# Side-chain preferences of a minibinder against Burkholderia VirK

The target is the VirK protein of Burkholderia.

Target sequence: MIAAAYGACLFGSSLAAAQQIPQYQQLRNQLLAGAAVTSLFHPHQCAPSSKPETAVERPNLLGGLKIQEFMVIPQNDGERIAYSSRHFTIRPDGTPTIEFIQYQVMSNGSAAVSVQALSPTTYQPLPGSATPAIYQCTLGKGLRFSSDLTEQSNPH

Starting binder sequence: MELPPDLRIRVFRNKNGDYNVAVEFDEPSDIDMVFPFSEFIDGDLFVLVPIRIGDKVYRYFFRIRRR

Predicted starting complex, target first:
Amino acid sequence: MIAAAYGACLFGSSLAAAQQIPQYQQLRNQLLAGAAVTSLFHPHQCAPSSKPETAVERPNLLGGLKIQEFMVIPQNDGERIAYSSRHFTIRPDGTPTIEFIQYQVMSNGSAAVSVQALSPTTYQPLPGSATPAIYQCTLGKGLRFSSDLTEQSNPH
Amino acid sequence: MELPPDLRIRVFRNKNGDYNVAVEFDEPSDIDMVFPFSEFIDGDLFVLVPIRIGDKVYRYFFRIRRR
């Protein structure tokens, strides 16, 4: 029976497939195969979408994030993958900070990263962080991915 | 006044016993806030998927029993 081949052929002819760049396709395939994928965000290789209220400098590389929960969201003109992280850090001036970071990677290779800095004791924005910092990135430059060698595992 | 979209959850077990959670939507959507979260509680995996579309917030909740 080749019924599965028919379904794959129908989906393979969509305009979304024509608009997916290879790096997006690789990320998508790795995540949907259950691979352990690490996201690497380099904010200095991205364009900020607004003037910062403060001159808080981010490091050249924000550490890797293993993507544990992700969403695949179809669009009229493509697709995007979204994921997020929350982590505790200490700024260079010693301020304890919770960062909520949201990532959206579009199938055309553009990406947006939103960083919200909050106080760990009040969950209110830190001074100078009333709105999230937004970075416009390009997949493969300011936002990159690495994965371990994928092993076939049985989903439970 | 939009009805919340349908979605599906898939859970993958990684090498070394870790896991991934895929949240897949059936139809195109203008979701502008994404923060899926999962945690084991008493051996079950709970997945919370808050999303925002325009002014509306939708919260999806799943319990996946271990077996």

All structures and binding outcomes described here are computed, and none has been measured.

## Polar contacts and the F35 loop

The first round tests S38A in the binder's third strand, a substitution that would probably weaken binding. Serine hydrogen bonds to target E69 through its side chain and backbone, whereas alanine merely rests against it. The hydroxyl appears to be a useful partner for that carboxylate, and the starting design remains the incumbent, or best design so far.

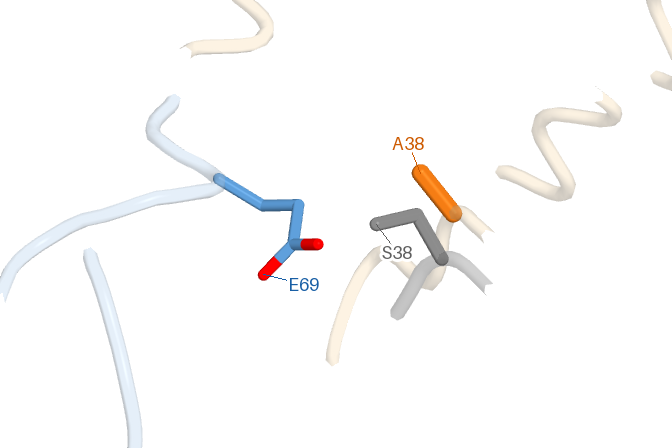
S38A beside target E69, with the old side chain in gray, the new one in orange and the target in blue. Here and below, any dashes link polar atoms that lie close in one sampled model; a bond that most other predictions lack is treated as absent in the text.

The N20E variant is predicted to bind far less tightly than the incumbent. From the binder's second strand, N20 hydrogen bonds to target K66 and the backbone of A35, while glutamate only grazes the surrounding residues. A carboxylate cannot donate hydrogen bonds as an amide does, which may make it a poor match for this stretch of backbone. Asparagine stays.

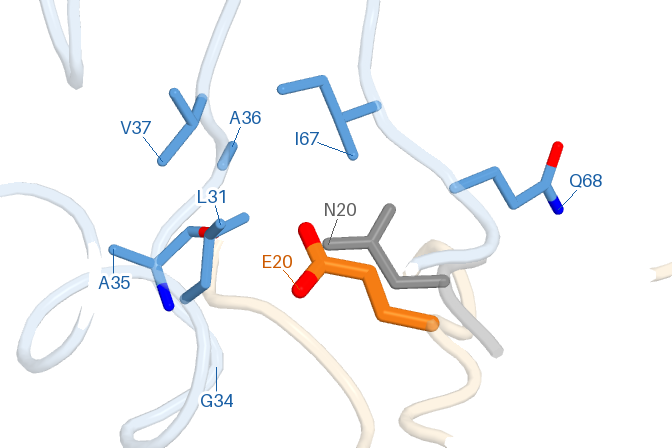
N20E among target residues including G34, A35, A36 and Q68.

For F35Y, in a binder loop, the computed consequence is no appreciable difference. Phenylalanine lies against target S84 and F100, and tyrosine keeps the F100 contact. The shared aromatic ring seems sufficient, with no evident benefit from the hydroxyl, and F35 is retained.

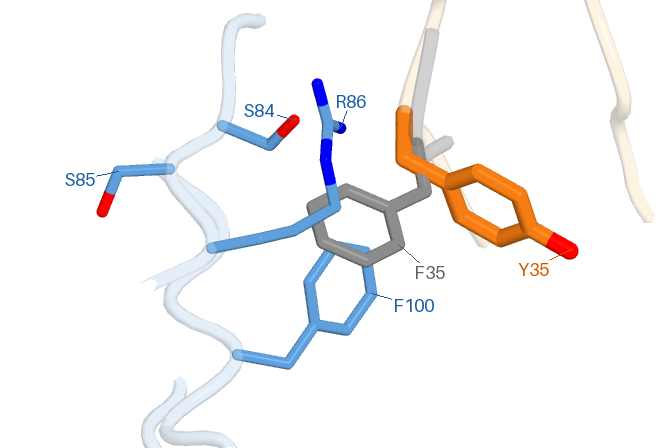
F35Y with target S84, S85, R86 and F100.

If D18L and N20H were made together in the second strand, binding would probably suffer. Leucine gives up the salt bridge to target K66, and histidine keeps the bond to the A35 backbone but loses that to K66. Leaving the lysine without these polar partners is a plausible cost, though the substitutions cannot be judged separately. Neither is kept.

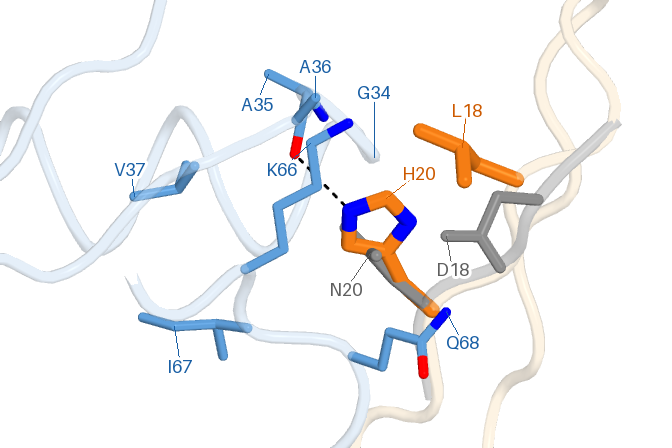
D18L and N20H near target G34, A35, K66 and Q68.

## The second strand and its flanking loops

The variant carrying P28G and S38D is expected to bind far less tightly than the incumbent. Beforehand, the loop proline leans on target Q75 and the serine bonds to E69. The variant cannot be placed reliably on the target, so its contacts are unknown. A looser loop and repulsion between aspartate and E69 are possible causes, and the pair is discarded.

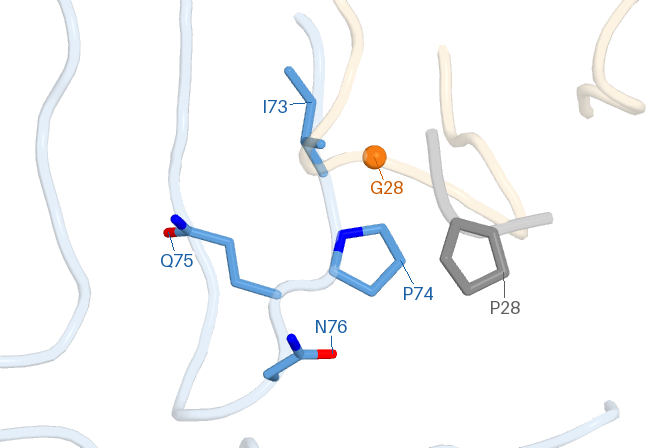
P28G with target I73, P74, Q75 and N76.

A22S with M33L brings a large predicted loss in complex formation. Binder position 22, in the second strand, contacts target F70 as either residue, and loop position 33 only brushes Q102 before and after. These contacts do not explain the result, although a hydroxyl may be costly to bury against an aromatic ring. The incumbent stands.

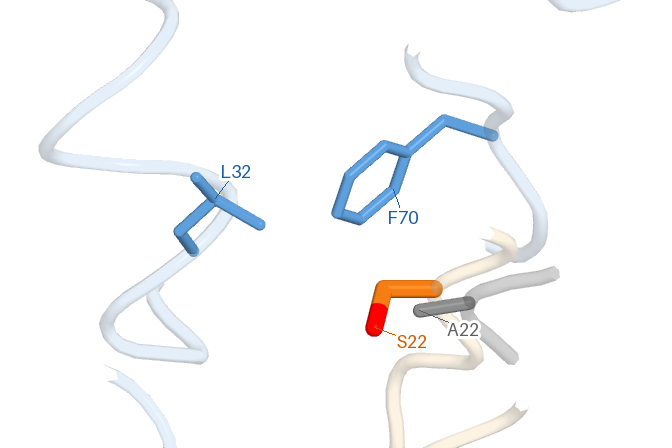
A22S beside target L32 and F70.

Making F12N, N20G and E24K together would probably compromise binding. In the first strand, asparagine largely gives up the ring's contact with target L32 and G34. Glycine removes the hydrogen bonds of binder N20, and K24, still against target V72, brings a positive charge near target R28. Any of these could outweigh a new backbone bond from binder V34 to target S84, and none is carried forward.

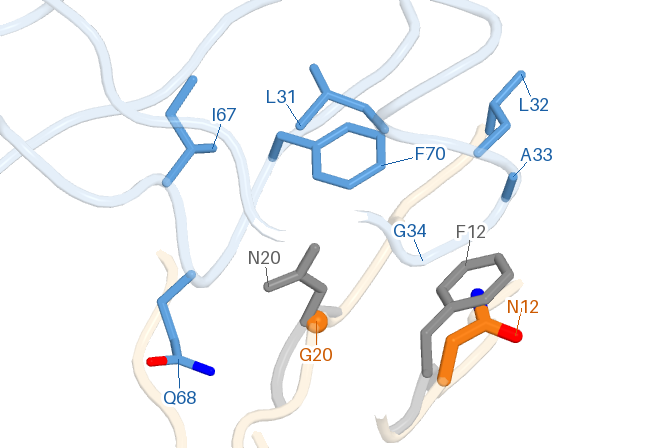
F12N and N20G with target residues including L32, G34 and Q68.

The V21I and F35Y variant is modelled as binding less tightly than the incumbent. Isoleucine preserves the second strand's backbone bonds to target Q68 and F70 and its contact with E69, while tyrosine now keeps S84 and loses F100. Because F35Y alone is roughly neutral, suspicion falls on the extra bulk at binder position 21, or on the combination. Both are dropped.

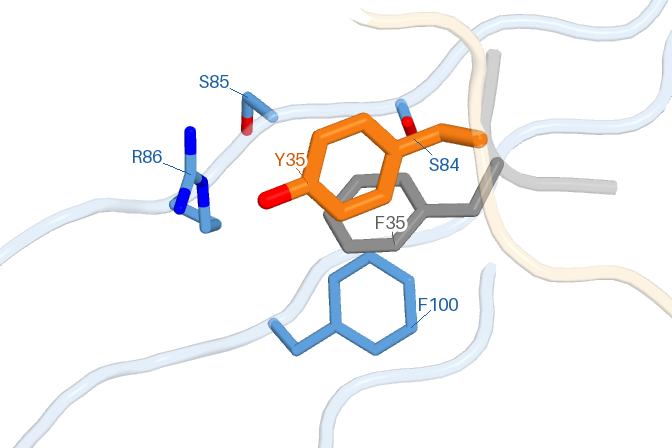
F35Y, from the pairing with V21I, beside target S84, R86 and F100.

For the loop substitutions E27L and D32E, the computed result is a loss. Binder position 27 only skims target P74 in either form, and position 32 has no persistent partner. Elsewhere, binder V34 loses contact with target M71, which hints at a shifted loop, but the local contacts offer no explanation. The incumbent is unchanged.

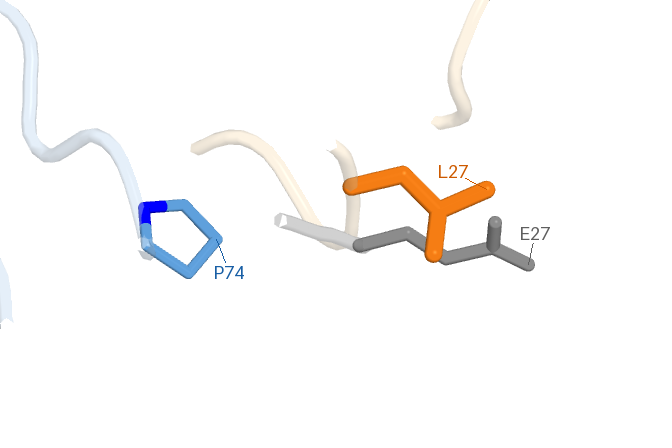
E27L beside target P74.

With Y19T, D32L and F37T, binding would probably be weaker. In the second strand, Y19 lies against target Q68 and makes backbone hydrogen bonds to K66 and Q68, of which threonine retains only a faint touch on Q68. Binder L32 is marginally near target Q102 and Q104, and T37 near E69. The loss at position 19 is the most visible candidate, though it is not isolated, and all are set aside.

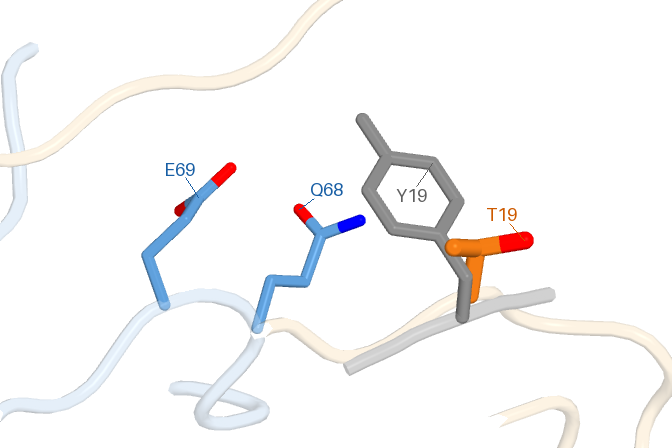
Y19T with target Q68 and E69.

## The surface around target M71

The V23I variant is predicted to bind more tightly than the incumbent. This second-strand position keeps its backbone pairing with target F70 and V72 and its contact with M71. Binder I31 now also reaches M71, and binder V34 gains contact with target Y83 and a backbone bond to S84. The added carbon plausibly fills out the hydrophobic cluster around the methionine and helps seat the loop. V23I is carried forward.

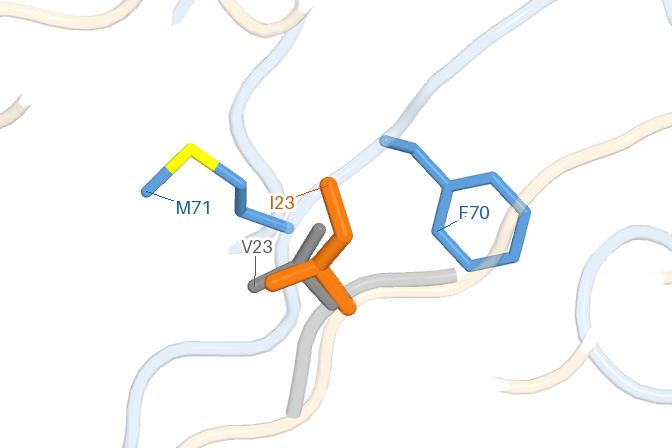
V23I against target F70 and M71.

R10W, V21T and S29Y together produce a large computed loss against this new incumbent. In the first strand, tryptophan loses arginine's slight contact with target L32. Threonine keeps valine's contacts, but the loop tyrosine loses the backbone bond that S29 makes to target R80 in the incumbent. Binder Y19 also disengages from target Q68, and binder I31 from M71. The disturbance is too widespread to assign to one substitution, and none is adopted.

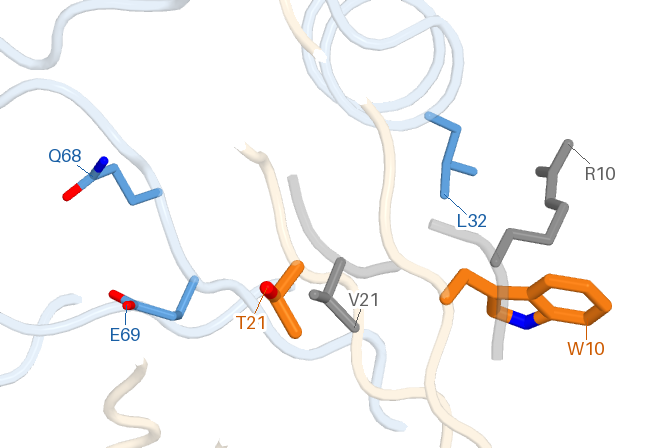
V21T and R10W with target L32, Q68 and E69.

If F25I, M33L and F37E were introduced, binding would probably improve. In the third strand, glutamate replaces a scarcely engaged ring and forms a salt bridge with target R86. Binder I25 touches target I73 and P74 but gives up M71 and the backbone bond to V72, while L33 stays peripheral. Elsewhere, binder L7 reaches M71, N14 bonds to the target backbone at G34, and N20 exchanges G34 for L31; binder E24 and V34 lose contact with target V72 and Y83, respectively. Charge pairing is an attractive explanation, but it is not tested alone. All three substitutions enter the incumbent.

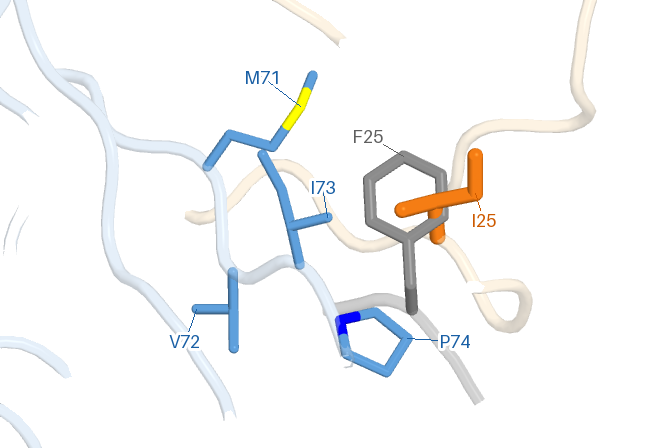
F25I with target M71, V72, I73 and P74.

The I51Y variant, altered in the fourth strand, is expected to bind less tightly than the incumbent. Isoleucine lightly touches target M71, whereas tyrosine makes no lasting target contact. Binder L7 loses M71, although I25 regains it along with the V72 backbone bond. The larger, more polar ring may fit poorly in this cluster, and I51 is retained.

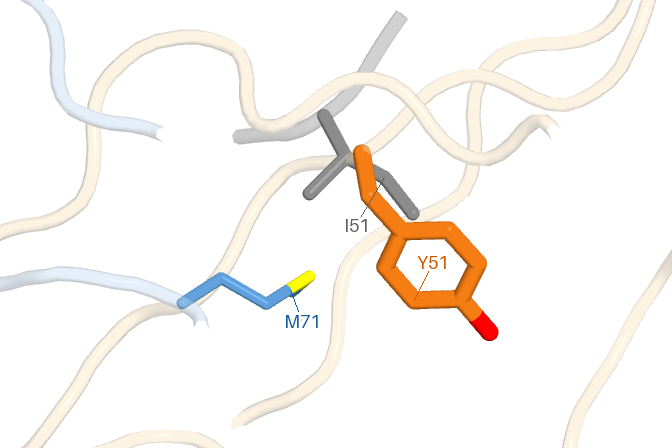
I51Y near target M71.

The predicted consequence of I23V, I31R and D55P is a large loss. Valine keeps the listed partners of binder position 23, target F70, M71 and V72, but undoes an earlier favorable substitution. In the loop, arginine retains the backbone bond to target R80 while losing M71 and I73, and its charge may be unwelcome beside this hydrophobic patch and another arginine. Binder loop position 55 has no stable target contact either way, and I25 again replaces L7 at M71. The incumbent stays.

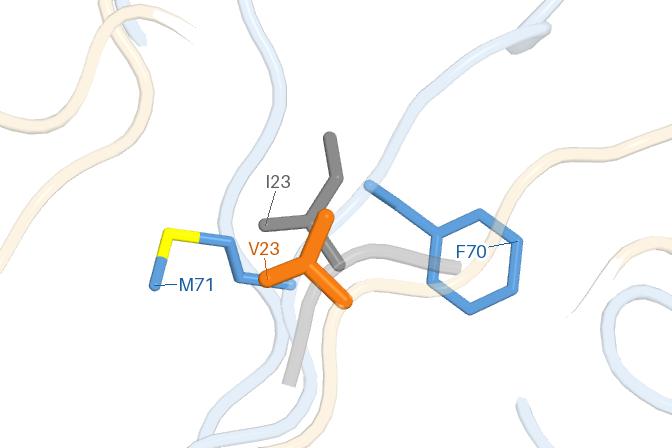
I23V against target F70 and M71.

## Target residues L31 to A36 and the R80 contact

Were D18N and I31A made, binding would probably be stronger. Binder D18 is only loosely near target K66 in the incumbent, whereas asparagine hydrogen bonds to K66 and the backbone of G34 and A35, and rests on A36. An amide's donor group would suit that backbone. Alanine loses target M71 and I73 but keeps the R80 backbone bond. Meanwhile binder L33 gains target Y83, I51 takes over from L7 at M71, and I25 recovers its bond to V72. The credit cannot be divided, and both substitutions are carried forward.

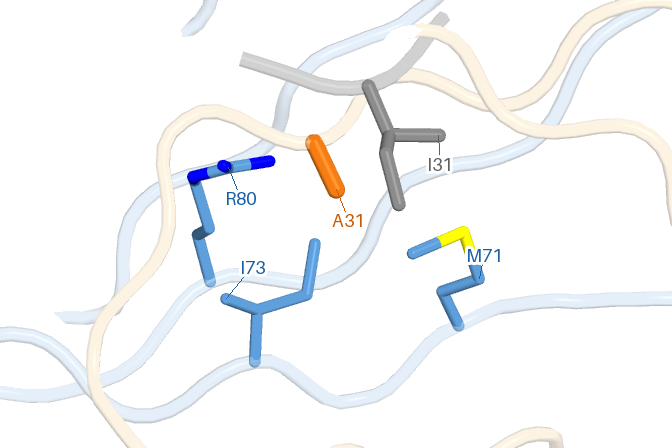
I31A with target M71, I73 and R80.

The F12D variant is predicted to bind less tightly than the incumbent. Aspartate still meets target L32, but a small charged group is presumably a poorer partner for leucine than an aromatic ring. Binder F35 loses target Y123, and new backbone bonds from binder Y19 to K66 and from S29 to P74 and Q75 apparently do not compensate. F12 is kept.

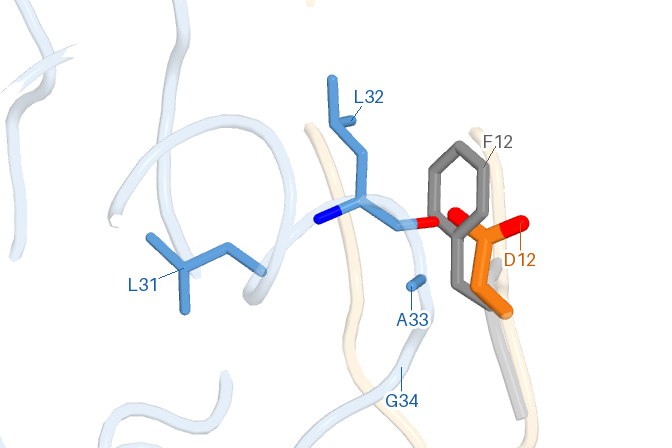
F12D beside target L31, L32, A33 and G34.

## The interface as a whole

The best design carries D18N, V23I, F25I, I31A, M33L and F37E. It is predicted to bind far better than the starting design, and its interface is modelled with confidence.

Final binder sequence: MELPPDLRIRVFRNKNGNYNVAIEIDEPSDADLVFPESEFIDGDLFVLVPIRIGDKVYRYFFRIRRR

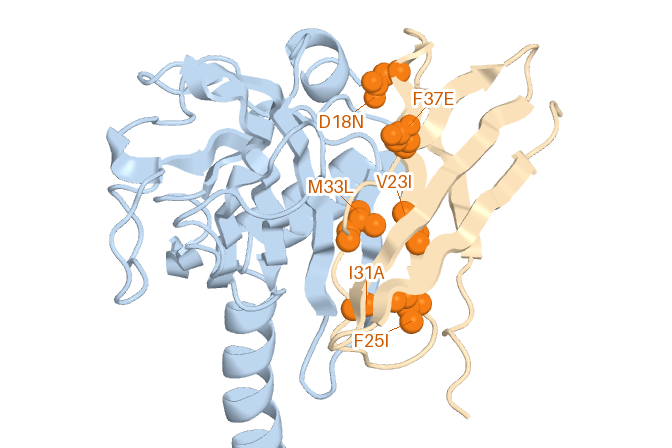
The final complex, with the target in pale blue, the binder in pale orange and the side chains that differ from the start as orange spheres.

The predictions favor a binder whose second strand pairs with the target backbone at Q68, F70 and V72 through positions 21, 23 and 25. Around target M71 they favor aliphatic side chains, supplied by binder I23, I25, L33 and I51, with I23 the only gain demonstrated in isolation. Alanine suffices at binder position 31 when accompanied by N18. Aromatic rings suit position 12, against target L32, and position 35, against target F100.

Among polar contacts, the favored design offers neutral amides at binder positions 14, 18 and 20 to the target backbone between L31 and A35. It also places a serine hydroxyl at 38 beside target E69, and an acid at 37 opposite target R86.

Single substitutions argue against acids at binder positions 12 and 20, alanine at 38 and tyrosine at 51. With less certainty, since the evidence comes from combinations, the predictions also discourage replacing binder Y19, V21, A22, P28 or S29, and placing arginine at 31 or aspartate at 38.